User: The target is an ImmA/IrrE family metallo-endopeptidase from Actinomycetes, and the starting design is a 93-residue minibinder.

Target: MTLDELVAHAEEQGLRVVWRDLGRRSGELTRAGLVVVNHRKSTLTQRITIAHEVGHHWHGHDWTRAHDVERDERQADLYAARLLIDPHAMERAAAVVGCHPGAIARELGVTTHLVTLWLEQPQPSTRCGLIA

Starting binder: SKNVYPPINTSLFDYGLSLDNVTLESLEEVVEIMDLSGIEKELGVSYDDLVDISVKNPVITKDEVTFDATRIYEDDDGEEIIVHLNIVLRKVQ

How does the binder sit?

Advisor: Binder residues 14 to 17 lie along target His100, Gly102, Ala103 and Arg106. From the binder's first helix, Glu29 pairs with target Arg106, and Ile33 nestles against target Ala105, Arg106 and Thr111. Binder Tyr47 and Asp48 reach target Thr111 and His52 respectively, and the binder's strands meet target Arg24. Every structure and outcome here is computed, with nothing measured.

User: The first step changes binder aspartate 52 to tyrosine. What happens?

Advisor: Asp52, on the third strand, forms a salt bridge with target Arg24. The change leaves the prediction about level, so the start remains the reference, the best design so far. Tyrosine finds no lasting contact, which suggests this salt bridge is dispensable.

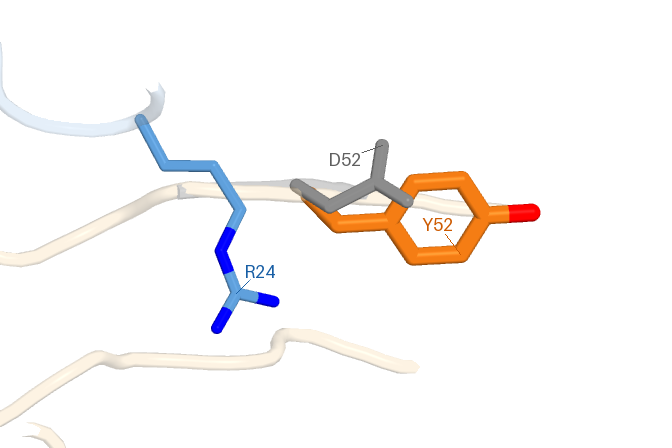
Binder aspartate 52 (old side chain, gray) to tyrosine (new, orange), with target Arg24 in blue. Only one of the repeated predictions is pictured each time, with dashes for its possible hydrogen bonds; the text counts only contacts that most of the models share.

User: What about phenylalanine 13 to tyrosine?

Advisor: This binder loop residue only grazes target His100 and Ala103. There is no clear predicted gain or loss, and the reference stays. Tyrosine grazes the same pair, so its hydroxyl seems to add little. Binder Asp35 loses its hydrogen bond to target His113 at no evident cost.

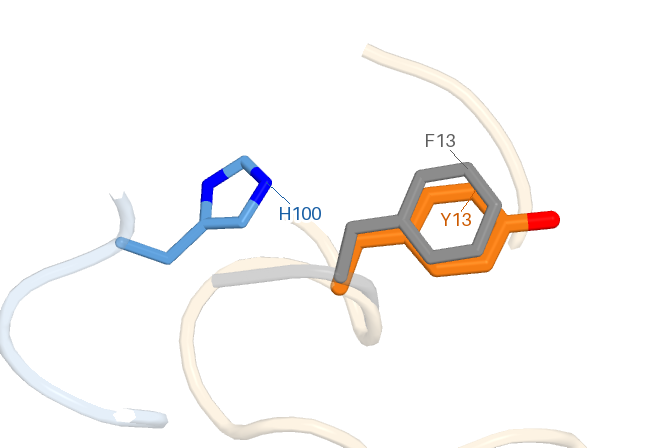
Phenylalanine 13 to tyrosine, beside target His100.

User: And tyrosine 47 to leucine?

Advisor: Tyr47, in a binder loop, rests against target Thr111. The variant comes out far behind in the prediction and is dropped. Leucine hardly reaches that threonine, and binder Asp35 loses its bond to target His113. A smaller, branched side chain probably cannot fill the space the ring occupies.

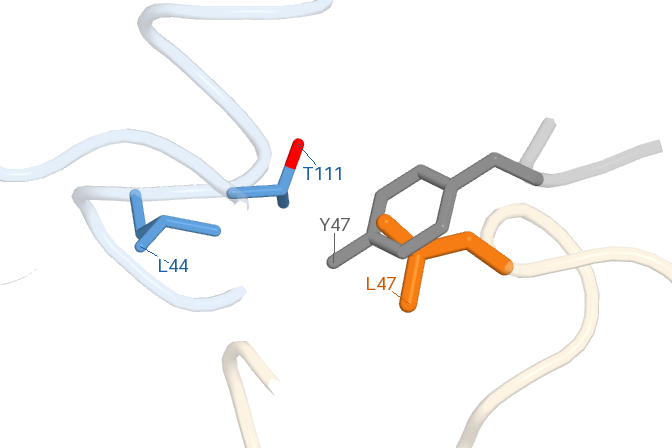
Tyrosine 47 to leucine, with target Leu44 and Thr111.

User: How does phenylalanine 13 to alanine fare?

Advisor: The binder's ring has only glancing contact with target His100 and Ala103. Removing it brings a predicted gain, and Ala13 enters the reference. Alanine brushes the same residues, so the contacts do not explain the improvement.

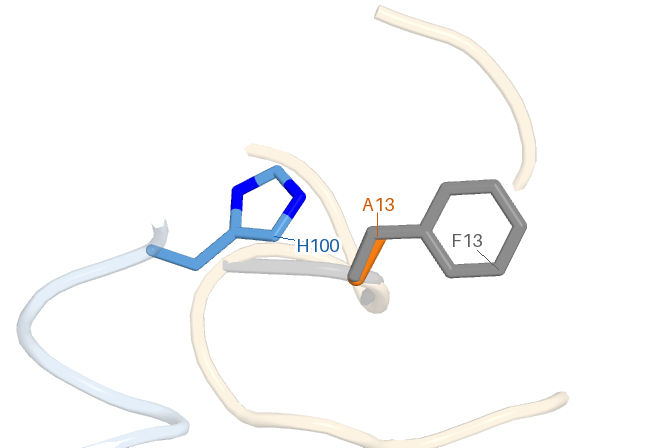
Phenylalanine 13 to alanine, beside target His100.

User: What comes of glutamate 32 to leucine?

Advisor: Glu32, on the binder's first helix, hydrogen-bonds to target Ser42. Leucine comes out ahead in the prediction and is carried forward with Ala13. It lightly touches target Ser42, Leu44 and Thr45, while binder Asp48 loses its hydrogen bond and packing with target His52. A nonpolar side chain may suit the surroundings of target Leu44 better than a charge does, though such faint contacts are thin evidence.

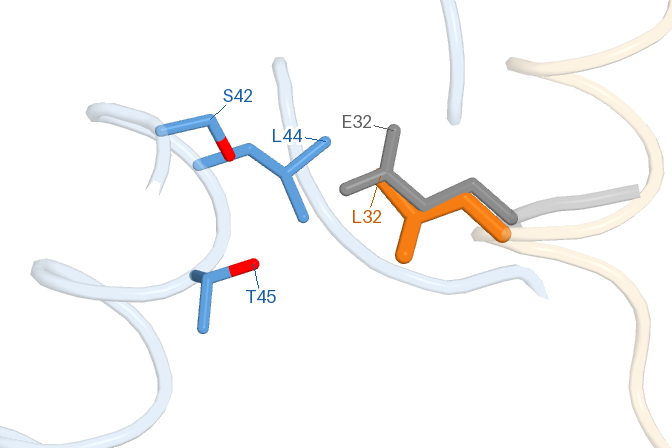
Glutamate 32 to leucine, with target Ser42, Leu44 and Thr45.

User: And next door, isoleucine 33 to valine?

Advisor: Binder Ile33 fits against target Ala105, Arg106 and Thr111, while its backbone hydrogen-bonds to target Thr112. The result is a large predicted loss, so isoleucine stays. Valine keeps the backbone bonds but packs only against target Ala105. The hydrogen bonds from binder Gly16 to target Arg106 and from binder Asp35 to target His113 also go. Being one carbon smaller, valine probably leaves this patch underfilled.

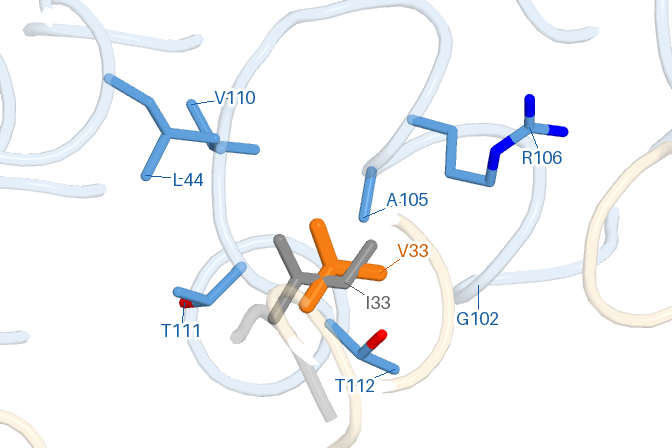
Isoleucine 33 to valine, among target residues including Ala105, Arg106, Thr111 and Thr112.

User: What about isoleucine 33 to asparagine?

Advisor: This replaces the same packing against target Ala105, Arg106 and Thr111. It falls far behind the reference in the prediction and is discarded. No reliable binding arrangement emerges, so there are no new contacts to describe. A polar amide is plausibly a poor match for a site that accommodates a hydrocarbon.

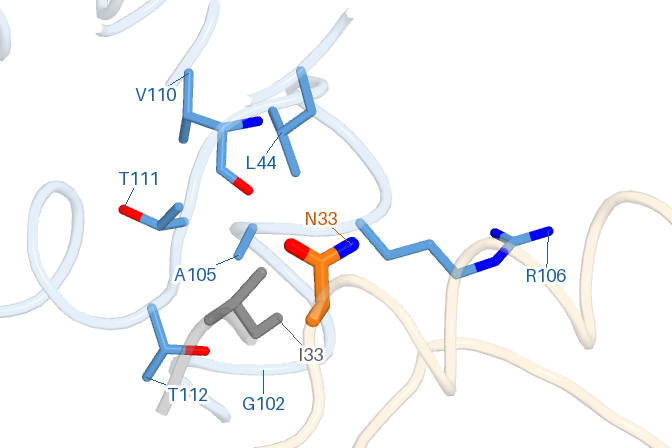
Isoleucine 33 to asparagine, with target residues including Ala105, Arg106 and Thr111.

User: What does glutamate 80 to tyrosine do?

Advisor: Glu80, on the binder's fifth strand, makes a salt bridge with target Arg24. The predicted loss is large, and the reference holds. Tyrosine has no stable partner. Binder Asp48 regains its bond to target His52, while binder Asp35 loses its bond to target His113. This charge pair appears to matter more than the one binder Asp52 makes in the starting design.

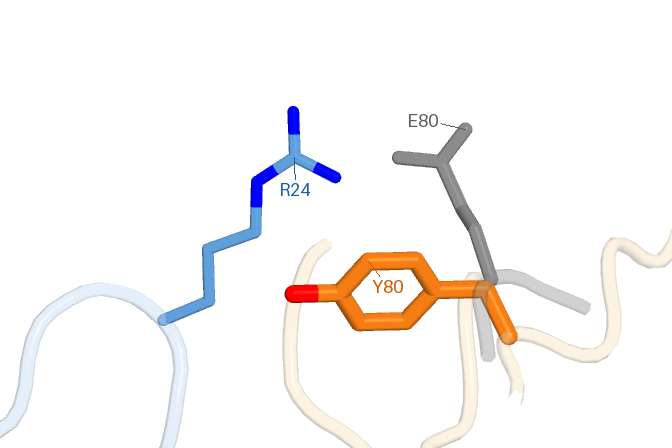
Glutamate 80 to tyrosine, near target Arg24.

User: And methionine 34 to isoleucine?

Advisor: Met34, in a binder loop, just skims target Thr112. Isoleucine comes out behind in the prediction and is not kept. It skims the same residue, and binder Leu32 now packs against target Leu44, so the contacts offer no clear cause. Branching close to the backbone might suit this loop less well.

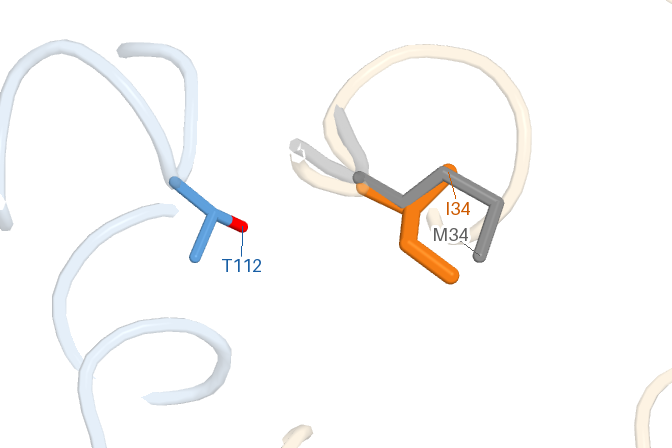
Methionine 34 to isoleucine, beside target Thr112.

User: How about aspartate 48 to histidine?

Advisor: In the reference, this binder loop aspartate sits near target Glu53 and Glu73, which share its negative charge. The step gives a predicted gain, and His48 joins Ala13 and Leu32 in the reference. Histidine packs against target His52 and hydrogen-bonds to both it and target Asp77. The benefit likely combines relief from repulsion with new polar contacts, though this step cannot separate the two.

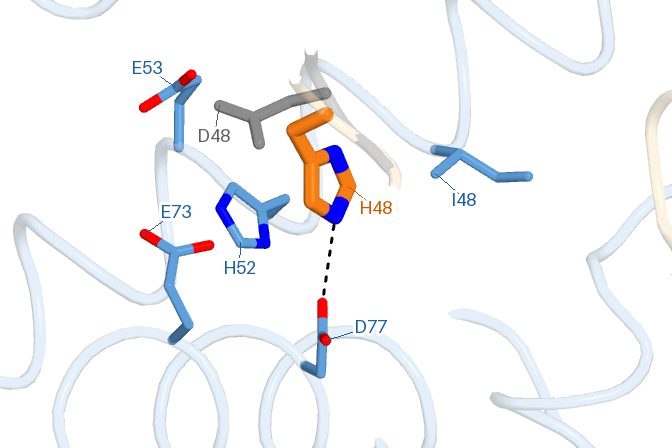
Aspartate 48 to histidine, with target Ile48, His52, Glu53, Glu73 and Asp77.

User: What follows from aspartate 14 to asparagine?

Advisor: Binder loop residue Asp14 hydrogen-bonds to target His100, and its backbone pairs with that of target Gly102 and Ala103. A predicted loss follows, so aspartate is retained. Asparagine makes all the same bonds, leaving the result unexplained by contacts. Perhaps a negative charge is favored beside that histidine and the start of the target helix.

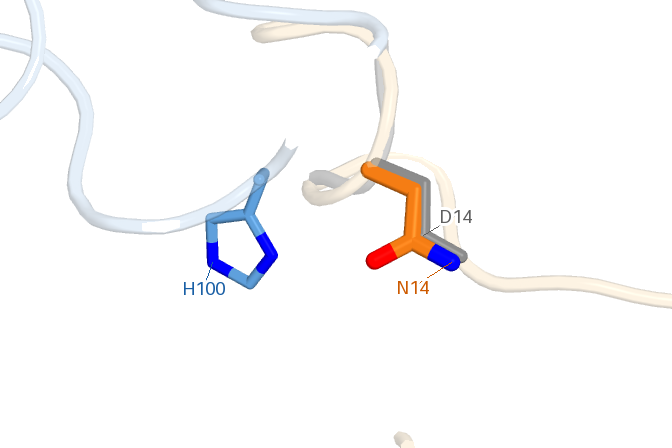
Aspartate 14 to asparagine, beside target His100.

User: And tyrosine 15 to phenylalanine?

Advisor: Tyr15, in the same binder loop, lies against target Gly102, with its backbone hydrogen-bonded to target Arg106. The two versions are roughly tied in the prediction, and the reference keeps tyrosine. Phenylalanine preserves both contacts, suggesting that the hydroxyl is unnecessary.

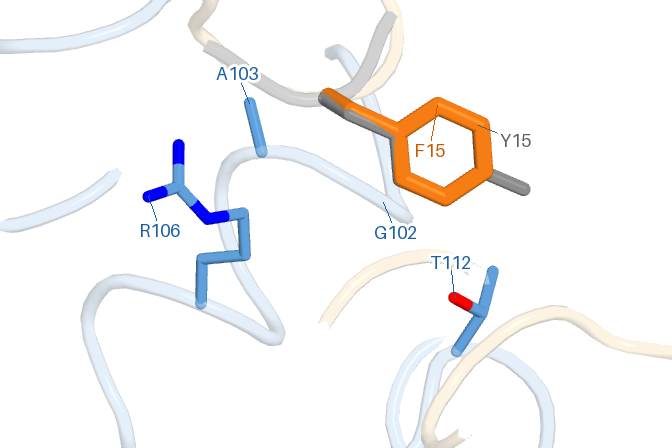
Tyrosine 15 to phenylalanine, with target Gly102, Ala103, Arg106 and Thr112.

User: What happens with glutamate 80 to tryptophan?

Advisor: Binder Glu80 still pairs with target Arg24 in the reference. Tryptophan comes out far behind in the prediction and is set aside. It leans on the arginine, but the salt bridge is gone, as is another to that arginine from binder Glu74. As with tyrosine, an aromatic ring seems unable to replace the charge.

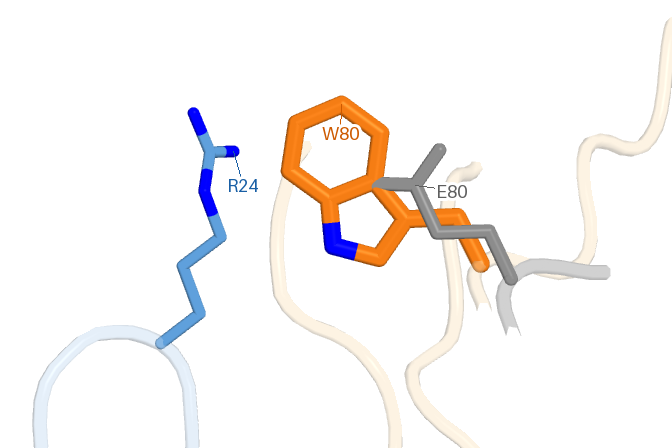
Glutamate 80 to tryptophan, near target Arg24.

User: How does serine 37 to threonine compare?

Advisor: Ser37, on the binder's second helix, makes marginal contact with target His113. The prediction is essentially unchanged, and serine stays. Threonine does pack against that histidine, presumably helped by its extra methyl group, but the contact appears to be worth little.

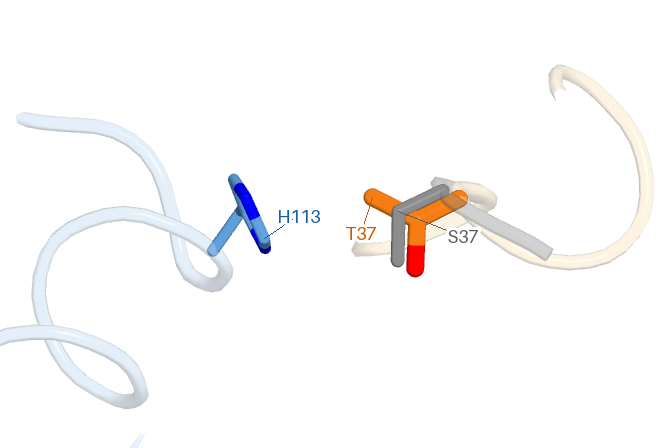
Serine 37 to threonine, beside target His113.

User: What about aspartate 14 to glutamate?

Advisor: Binder Asp14 bonds to target His100 and, through its backbone, to target Gly102 and Ala103. Glutamate draws about even in the prediction and is not adopted. It keeps the backbone pairing, packs against target His100 and hydrogen-bonds to the backbone of target Gly102, while binder Ile33 loses its packing on target Thr111. Set beside asparagine, this suggests that charge matters more here than length.

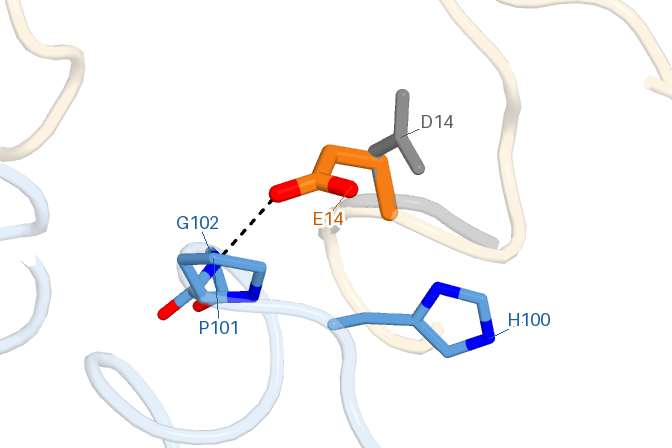
Aspartate 14 to glutamate, with target His100, Pro101 and Gly102.

User: And isoleucine 33 to leucine?

Advisor: Binder Ile33 sits against target Ala105, Arg106 and Thr111. This change is about neutral in the prediction, leaving the reference as it is. Leucine trades target Ala105 for Leu44, keeping the other packing and the backbone bonds to target Thr112. Binder Gly16 loses its bond to target Arg106, as it does with valine, so valine's deficit more likely reflects missing nonpolar bulk.

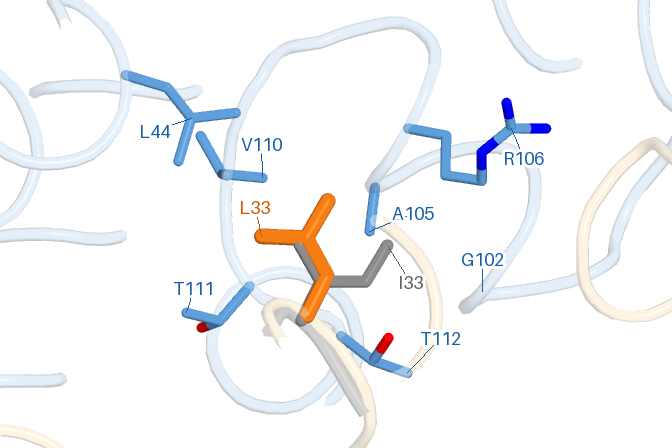
Isoleucine 33 to leucine, among target residues including Leu44, Ala105, Arg106 and Thr111.

User: What does tyrosine 47 to glycine do?

Advisor: It removes the binder ring that lies against target Thr111. That brings a large predicted loss, and tyrosine stays. Glycine only brushes target Glu73. Binder His48 loses its bond and packing with target His52, and binder Asp35 its bond to target His113, although binder Asp49 gains one to the backbone of target Ser26. Besides packing, the ring may help hold this loop in position.

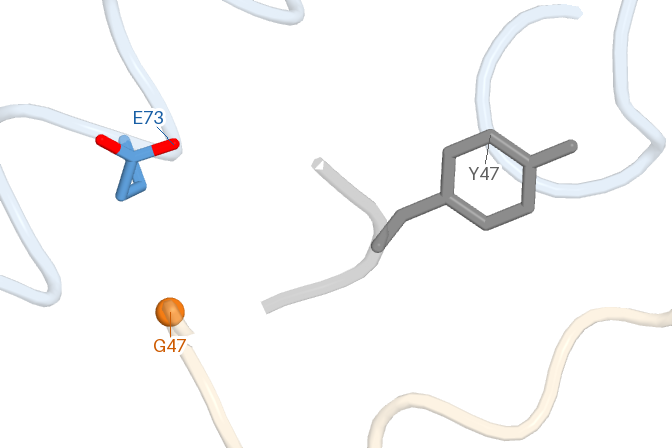
Tyrosine 47 to glycine, with target Glu73 and the old binder laid onto the new pose.

User: Which design is best overall?

Advisor: It combines phenylalanine 13 to alanine, glutamate 32 to leucine and aspartate 48 to histidine. It comes out far ahead of the start in the prediction, with a confidently modelled interface.

Final binder: SKNVYPPINTSLADYGLSLDNVTLESLEEVVLIMDLSGIEKELGVSYHDLVDISVKNPVITKDEVTFDATRIYEDDDGEEIIVHLNIVLRKVQ

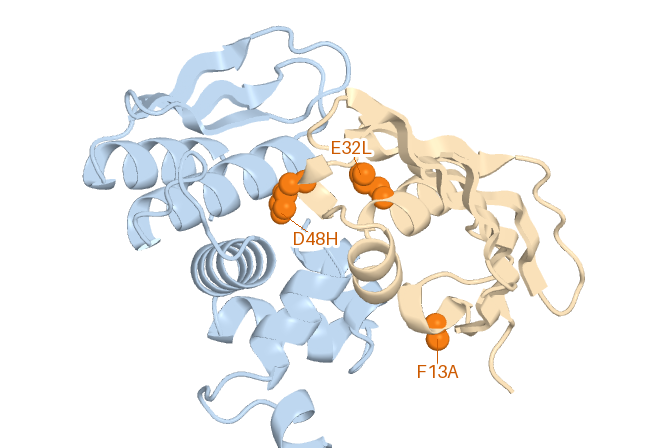
The final complex, with the target pale blue, the binder pale orange and the side chains that differ from the start as orange spheres.

User: What does this target want from a binder?

Advisor: The predictions favor nonpolar bulk around target Thr111: isoleucine or leucine at binder position 33, and tyrosine at 47. They favor an acid at binder position 14, near target His100, and glutamate at 80, facing target Arg24. At binder position 48, among the target's acids, histidine is preferred to aspartate. Binder Ala13 and Leu32 help for less certain reasons, and either tyrosine or phenylalanine serves at 15.

Backbone hydrogen bonds to target Gly102, Ala103, Arg106 and Thr112 also run through the modelled interface. So do salt bridges from binder Glu29, Lys41 and Glu74 to target Arg106, Glu70 and Arg24 respectively, though no step changes those residues.

On the binder, the predictions argue against shrinking 33 or 47, making 33 polar, neutralizing 14, placing isoleucine at 34, or trading the charge at 80 for an aromatic ring.